User: The target is a bacterial N-acetyltransferase, and the site is a strand and the helices beside it.

Target sequence: MIPPTLTTARLTSAPPQASDFEDSAAMWSDPMVTRHIGGRTSTPEESWHRLLRARGLWAVLGYGYWAARETETGRYVGEIGFADFHRGIAPSIDGIPEMGWALASWAHGQGFASEAIVGALAWAKARWGDAPVVCIIDPDNAPSLKLAHKMGFVEVVRTSYRDAPTVLLQRG

Starting minibinder, 80 residues: GNKVTVEKLDDNTAKVTVEVDGGRITITLPASDNQKIVVKDLDDAEVLKDDDGDYVIITIEVKDEDGNVLLTVMVVILIR

This is the structural model for those sequences.
């Protein structure tokens, strides 16, 4: 199955390609982006591996991440999608698509994250109907928690992942 | 109801405008003169109802002369 491009009011989102590498690496090297996602920036090599992994999700699972760009300018907005990372987290979420998002710092505060998530959720509805999806979010990441609640995710439990506090939320 | 307008911009590019009740979006697609832009189920477009609003989903395919799908685009329009 060819993964589709998603088009919303301001965004064109497509599965990552090698040509996205420089923009993705720049985003993941920005501490404003990473402070609540592991707490450290990525090297170019780590970002390259992340891009390859993002494409691998599509090949293995039939779902994955999109790279989102502002349609009028081509400017890199961020990355959003679904994964199954087989995380060591309790309760287990193996086999349930886990939604995630990260936006470039310039794109913050403009409604781009909610627009991208709506596009991905529309795809998920068409693909999986009302089946549940989850996300996990650092409890100190207030903007992402607020966004998850706005998008219909409801807190299930507060738990830990790799010895760090984590909020598990579910939609559906 | 739902309307799709296709406007050729140049030899390899088309502008597609999708209009639904309560919303409109315009996109640009790579499509040459010998390729076809196909809108799937335009009259029966899927409407997804969600707590945050209703969305109309239109799937557009660009096909080559042999009918192979070269590109699939999902256009998601908030209509509330």
């Amino acid at each position: 199955m060819i993964p589709p491009t998603l088009t919303t009011a301001r965004l064109t989102s497509a599965p990552p390609q090698a040509s996205d590498f420089e923009d993705s690496a720049a985003m993941w090297s920005d501490p404003m982006v990473t402070r609540h996602i592991g707490g450290r920036t990525s090297t170019p090599e780590e970002s390259w591996h992340r891009l390859l992994r993002a494409r691998g999700l599509w090949a293995v699972l039939g779902y994955g991440y999109w790279a989102a760009r502002e349609t009028e300018t081509g400017r890199y907005v961020g990355e959003i999608g679904f994964a199954d990372f087989h995380r060591g987290i309790a309760p287990s979420i193996d086999g349930i698509p886990e939604m995630g998002w990260a936006l470039a710092s310039w794109a913050h505060g403009q409604g781009f994250a909610s627009e991208a998530i709506v596009g991905a959720l529309a795809w998920a509805k068409a693909r999986w109907g009302d089946a549940p999806v989850v996300c996990i979010i650092d409890p100190d990441n207030a903007p992402s928690l607020k966004l998850a609640h706005k998008m219909g995710f409801v807190e299930v439990v507060r738990t830990s992942y790799r010895d760090a506090p984590t909020v598990l939320l579910q939609r559906g | 109801g739902n309307k799709v307008t296709v406007e050729k911009l140049d030899d390899n590019t088309a502008k597609v405008t999708v209009e639904v009740d309560g919303g409109r979006i315009t996109i640009t697609l790579p499509a040459s003169d010998n390729q076809k832009i196909v809108v799937k189920d335009l009259d029966d477009a899927e409407v997804l109802k969600d707590d945050d609003g209703d969305y109309v989903i239109i799937t557009i395919e660009v096909k080559d002369e042999d009918g192979n799908v070269l590109l699939t685009v999902m256009v998601v329009i908030l209509i509330r």

How do they meet?

Advisor: Binder strand 7 pairs with the target strand through backbone hydrogen bonds, while strands 5 and 6 rest against a helix. All structures and binding changes here are computed, with no measurement to confirm them. Each trial makes replacements in the binder and is compared with the parent, the best design so far.

User: What does p.Asp52Pro + p.Tyr55Met do?

Advisor: Loop residue Asp52 grazes target Lys150, and Tyr55 on strand 6 rests on target Val118. The pair is a predicted loss, with no reliable placement on the target. Proline may distort the loop, or methionine may cover less surface than the ring.

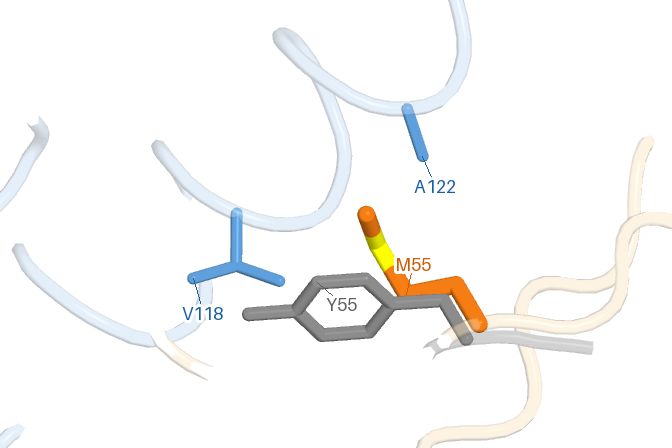
p.Tyr55Met is shown with the old side chain gray, the new one orange, and target Val118 and Ala122 blue. Dashes in these pictures mark polar contacts in a single prediction; a bond that most other predictions lack is treated as absent in the text.

User: And p.Thr13Arg?

Advisor: Thr13 on strand 2 has no lasting target contact. The variant comes out behind in the prediction, and its docking is uncertain. The contacts do not explain why.

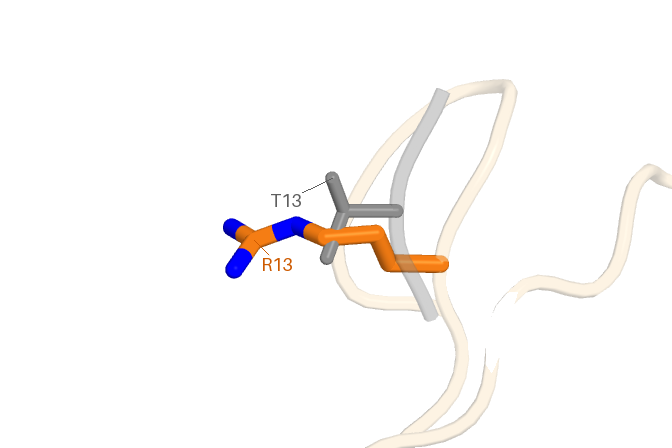
p.Thr13Arg has no target residue near enough to draw.

User: What about p.Val76Tyr?

Advisor: Val76 on strand 7 pairs its backbone with target Thr7 and sits against target Ala122. Tyrosine is predicted to be harmful. No dependable complex emerges, probably because the ring is too bulky for the space between strand and helix.

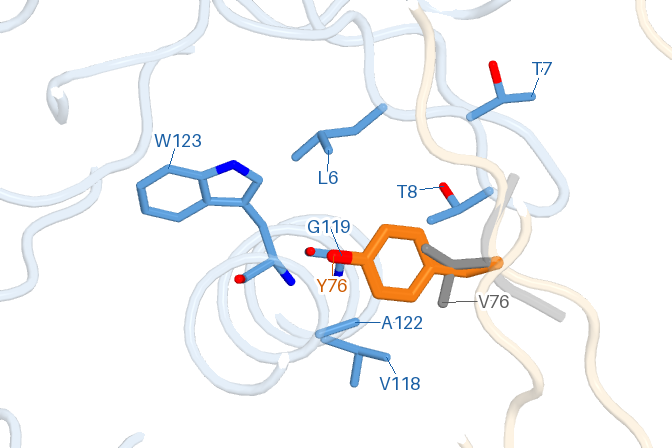
p.Val76Tyr is overlaid on the parent's pose, among target Leu6, Thr7, Thr8, Ala122 and Trp123.

User: How does p.Leu48Val fare?

Advisor: Leu48 on strand 5 leans on target Ala122. Valine is inferior by the score and leaves the placement unsettled. Though still hydrophobic, it may be too short to reach the helix well.

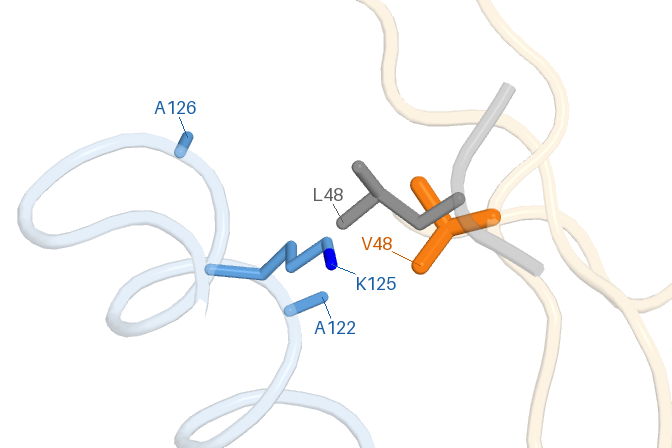
p.Leu48Val is overlaid on the parent's pose beside target Ala122, Lys125 and Ala126.

User: And p.Leu48Gln?

Advisor: This replaces the same leucine over target Ala122. It is a predicted loss, with no clear docking. Glutamine has length but is polar, so the position seems to need both reach and hydrophobicity.

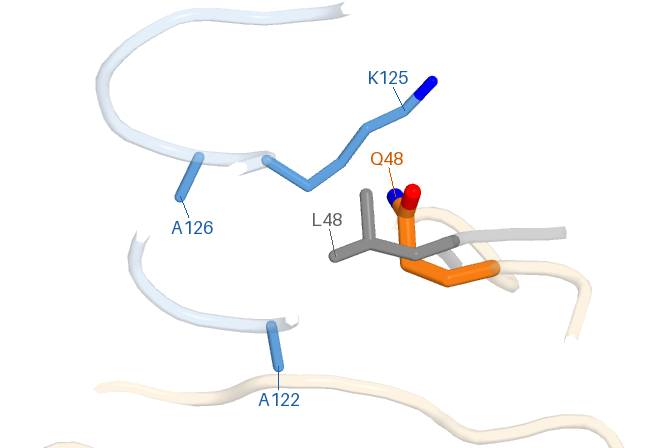
p.Leu48Gln is overlaid on the parent's pose beside target Ala122, Lys125 and Ala126.

User: What about p.Tyr55Ser + p.Ile57Tyr?

Advisor: On strand 6, Tyr55 covers target Val118 and Ile57 covers target Ala122. The pair comes out behind in the prediction and cannot be placed reliably. Serine may leave a gap, or tyrosine may crowd the helix.

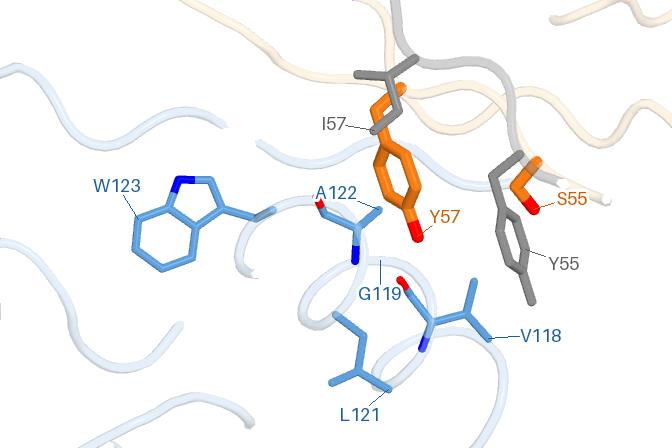
p.Tyr55Ser + p.Ile57Tyr is overlaid on the parent's pose near target Val118, Leu121 and Ala122.

User: And p.Ile57Thr + p.Val69Ile?

Advisor: Ile57 meets target Ala122, while loop residue Val69 brushes target Ile2. The variant is inferior by the score, its position uncertain. Smaller, polar threonine may weaken the hydrophobic patch, though neither replacement is tested alone.

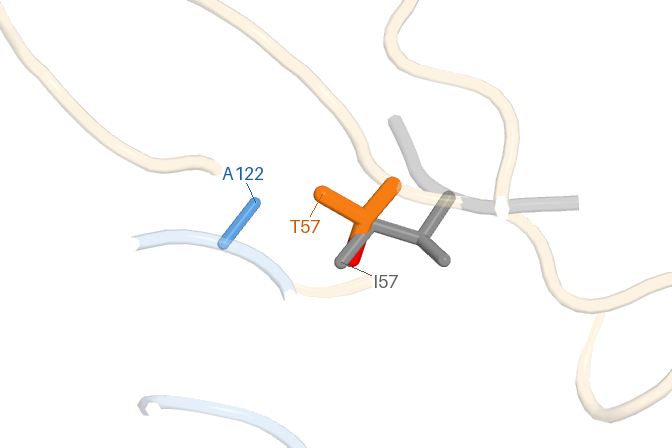
p.Ile57Thr appears beside target Ala122.

User: What does p.Val4Ala + p.Ile25Lys + p.Glu46Gln + p.Thr72Glu do?

Advisor: Val4 on strand 1 has no stable contact, Ile25 on strand 3 rests on target Thr8, and loop residue Glu46 grazes target Ala126. Thr72 on strand 7 lies against target Pro4 and pairs with target Thr5. The set is a predicted gain and becomes the parent.

Lys25 now lies along target Thr7 and hydrogen-bonds to the backbone of target Thr8, while binder Met74 adds a hydrogen bond from its backbone to target Thr7. Glu72 keeps the old contacts, Gln46 skims the helix, and Ala4 stays clear. The added bonds may secure the strand pairing, but no single replacement can take the credit.

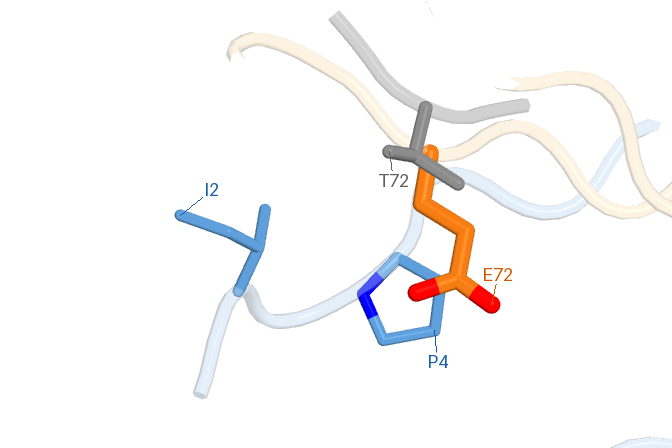
p.Thr72Glu appears beside target Ile2 and Pro4.

User: How does p.Met74Gln + p.Val75Gln fare?

Advisor: On strand 7, Met74 bonds through its backbone to target Thr5 and Thr7 and nestles against target Leu6 and Trp123. Val75 just reaches target Thr7. The result is a large predicted loss, with no trustworthy docking. Burying a polar amide among hydrophobic residues is a plausible cost, though either replacement could be responsible.

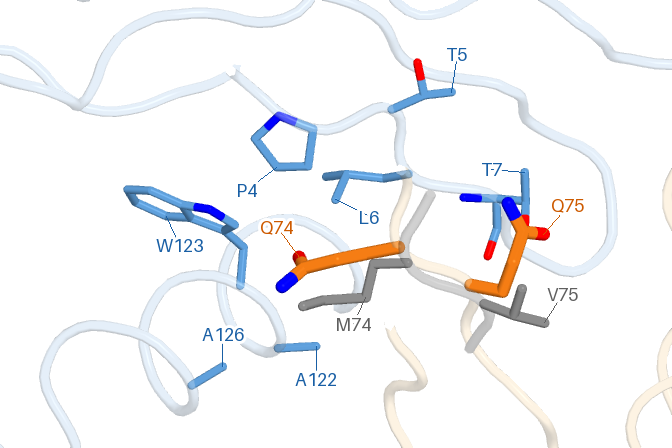
p.Met74Gln + p.Val75Gln is overlaid on the parent's pose near target Thr5, Leu6, Thr7 and Trp123.

User: And p.Lys36Glu?

Advisor: Lys36 on strand 4 has no lasting target contact. The variant comes out far ahead in the prediction and becomes the parent. Glu36 also stays off the target, but binder Ile57 gains packing against target Lys125, and binder Val76 against target Ala122. The charge reversal may act indirectly, through the fold or overall electrostatics.

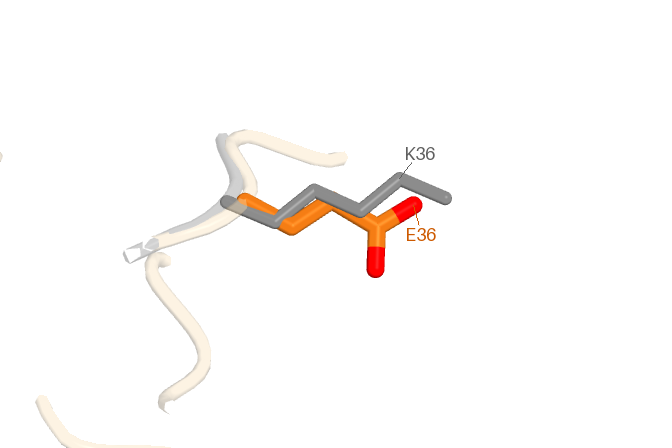
p.Lys36Glu has no target residue near enough to draw.

User: What about p.Leu70Ile + p.Val76Ala?

Advisor: On strand 7, Leu70 brushes target Ile2, while Val76 pairs with target Thr7 and sits against target Thr8 and Ala122. The variant is far inferior by the score, with no settled placement. Alanine may leave a cavity. Alongside the tyrosine result, this suggests a narrow size range at position 76, although Ile70 may contribute.

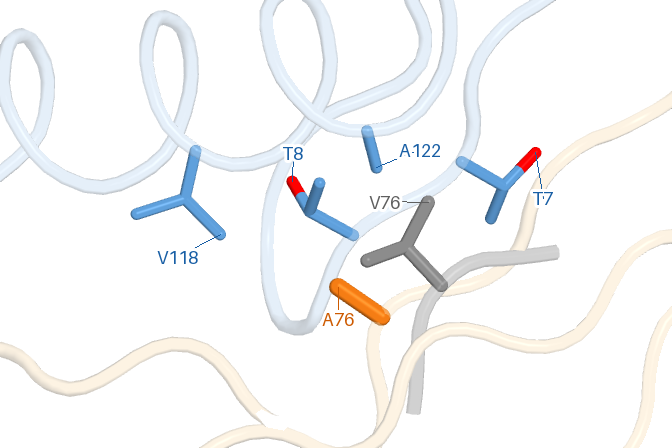
p.Val76Ala appears among target Thr7, Thr8, Val118 and Ala122.

User: And p.Asn34Asp?

Advisor: Loop residue Asn34 makes no stable target contact. The replacement is predicted to be harmless, faring about the same, and the parent stays. Aspartate also remains off the interface, which probably explains the tolerance.

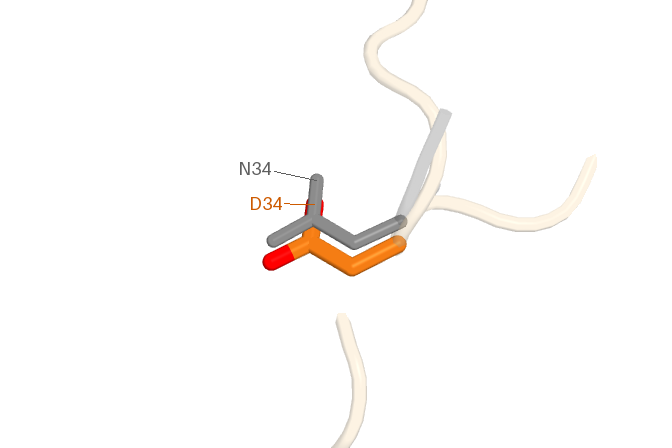
p.Asn34Asp has no target residue near enough to draw.

User: What does p.Val75Met do?

Advisor: Val75 on strand 7 only grazes target Thr7. Methionine is predicted to be very harmful. It keeps that light touch, and binder Ile27 gains contact with target Thr7, but binder Leu48 and Ile57 lose target Leu121 and Lys125, respectively. Methionine, like the earlier glutamine, lacks valine's strand-favoring beta branch, so the sheet may shift.

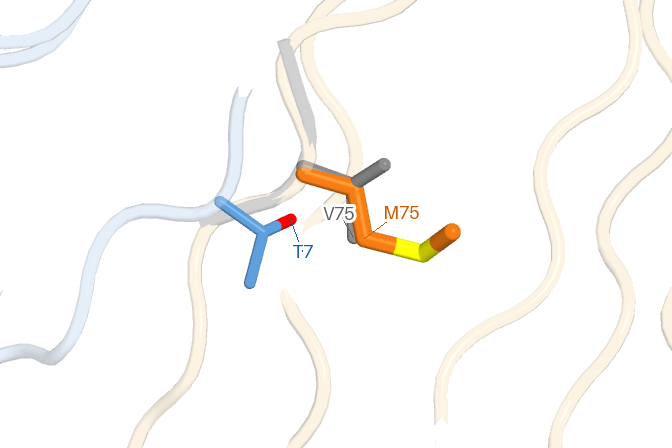
p.Val75Met appears beside target Thr7.

User: And p.Leu48Val + p.Glu72Asn?

Advisor: Leu48 now covers target Leu121 and Ala122, while Glu72 meets target Pro4 and pairs with target Thr5. The pair comes out behind in the prediction. Asn72 keeps its contacts and adds target Ile2, but Val48 merely brushes target Lys125, and binder Ile57 and Met74 lose contacts. Valine's short reach is the likely cause, since it also falls behind alone.

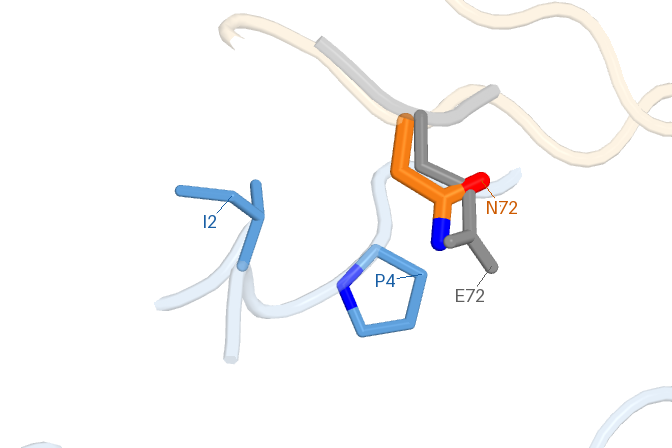
p.Glu72Asn appears beside target Ile2 and Pro4.

User: How does p.Gln46Trp + p.Lys49Asp fare?

Advisor: Gln46 skims target Lys125 and Ala126, and Lys49 on strand 5 just reaches target Arg171. This is a large predicted loss. Trp46 settles against those helix residues, but Asp49 makes no lasting contact. Binder Leu48 and Ile57 lose target Leu121 and Lys125, and binder Met74 loses its added bond to target Thr7. New packing at the rim apparently cannot offset a loosened center.

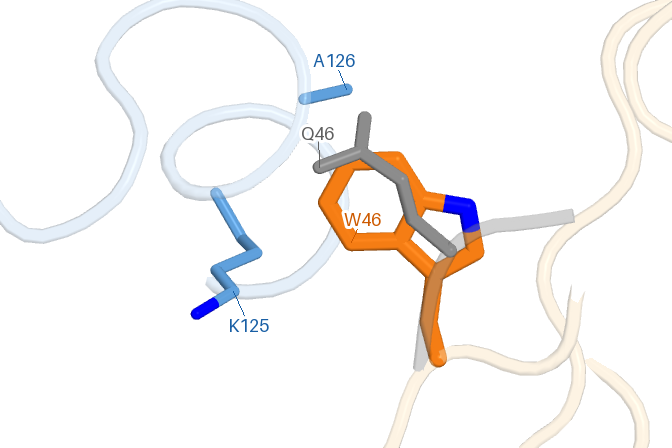
p.Gln46Trp appears beside target Lys125 and Ala126.

User: And p.Lys49Tyr?

Advisor: This replaces the same lysine at the edge of target Arg171. The variant is far inferior by the score. Tyr49 holds no contact, and although binder Lys25 gains a bond to the backbone of target Ala9, the same central contacts disappear as in the previous trial. Lysine may help position strand 5, but its own contacts do not explain the effect.

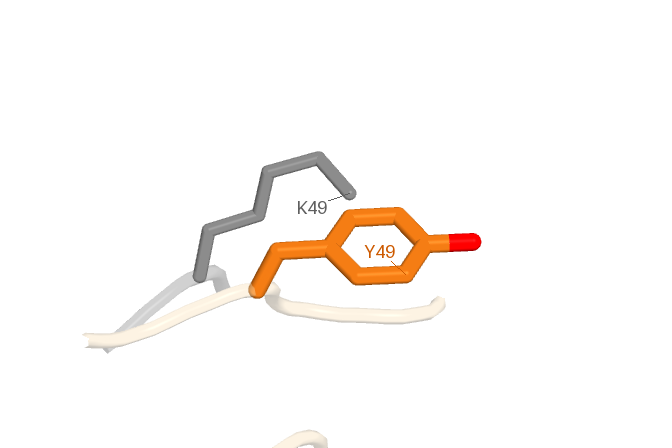
p.Lys49Tyr has no target residue near enough to draw.

User: What about p.Asp50Val + p.Leu71Gln?

Advisor: Asp50 on strand 5 grazes target Lys150 and Met151, and Leu71 on strand 7 brushes target Ile2 and Thr5. The pair is far superior by the score and becomes the parent.

Val50 presses against target Met151, while Gln71 only skims target Ile2. Binder Asp51 gains a backbone-to-backbone hydrogen bond with target Lys150, and binder Leu48 and Ile27 reach target Val118 and Thr7, respectively. Valine probably suits methionine's nonpolar surface better than a carboxylate does, though its effect is not isolated.

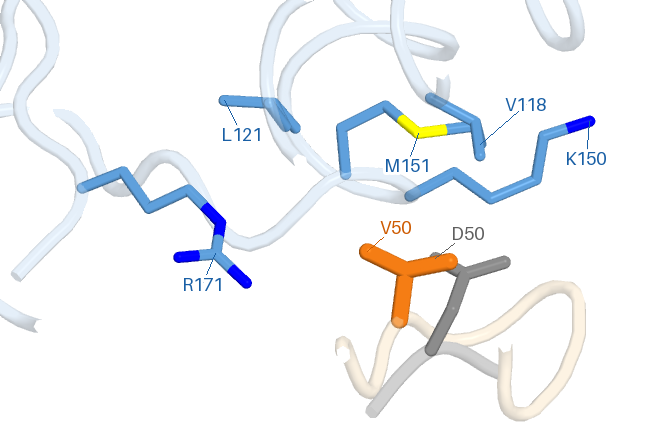
p.Asp50Val appears among target Val118, Leu121, Lys150, Met151 and Arg171.

User: Which design is best overall?

Advisor: The one carrying p.Val4Ala + p.Ile25Lys + p.Lys36Glu + p.Glu46Gln + p.Asp50Val + p.Leu71Gln + p.Thr72Glu. It comes out far ahead of the start in the prediction, with a confidently modelled interface.

Final sequence: GNKATVEKLDDNTAKVTVEVDGGRKTITLPASDNQEIVVKDLDDAQVLKVDDGDYVIITIEVKDEDGNVLQEVMVVILIR

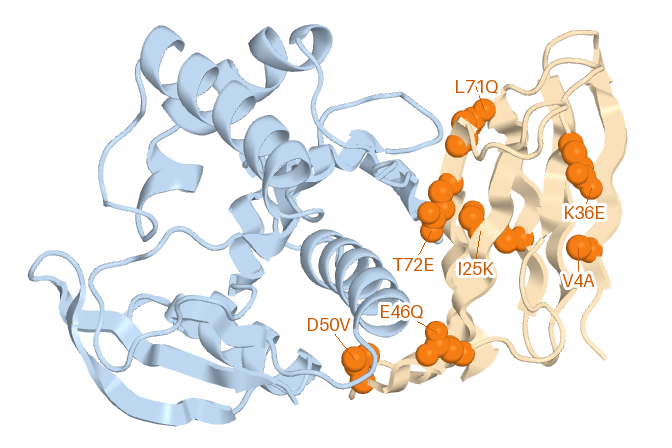
The final complex shows the target pale blue, the binder pale orange, and side chains that differ from the start as orange spheres.

User: What does this target want from a binder?

Advisor: The predictions favor a strand whose backbone, at binder positions 72, 74 and 76, pairs with target Thr5 and Thr7. Its side chains should fit closely, with methionine at 74 against target Leu6 and Trp123, and compact valine at 76 against target Thr8 and Ala122. Nearby, binder Lys25 offers a long chain for packing and a tip for hydrogen bonding.

They also favor hydrophobic cover of target Val118, Leu121 and Ala122 by binder Leu48, Tyr55 and Ile57. In the best design, binder Val50 extends that patch to target Met151, while target Lys150 bonds to the backbone of binder Asp51 and forms a salt bridge with binder Asp52.

The predictions argue against shortening the central side chains, making them polar, or putting a bulky ring at 76. They also favor keeping binder Glu36, Lys49 and Val75, even though these touch the target little or not at all.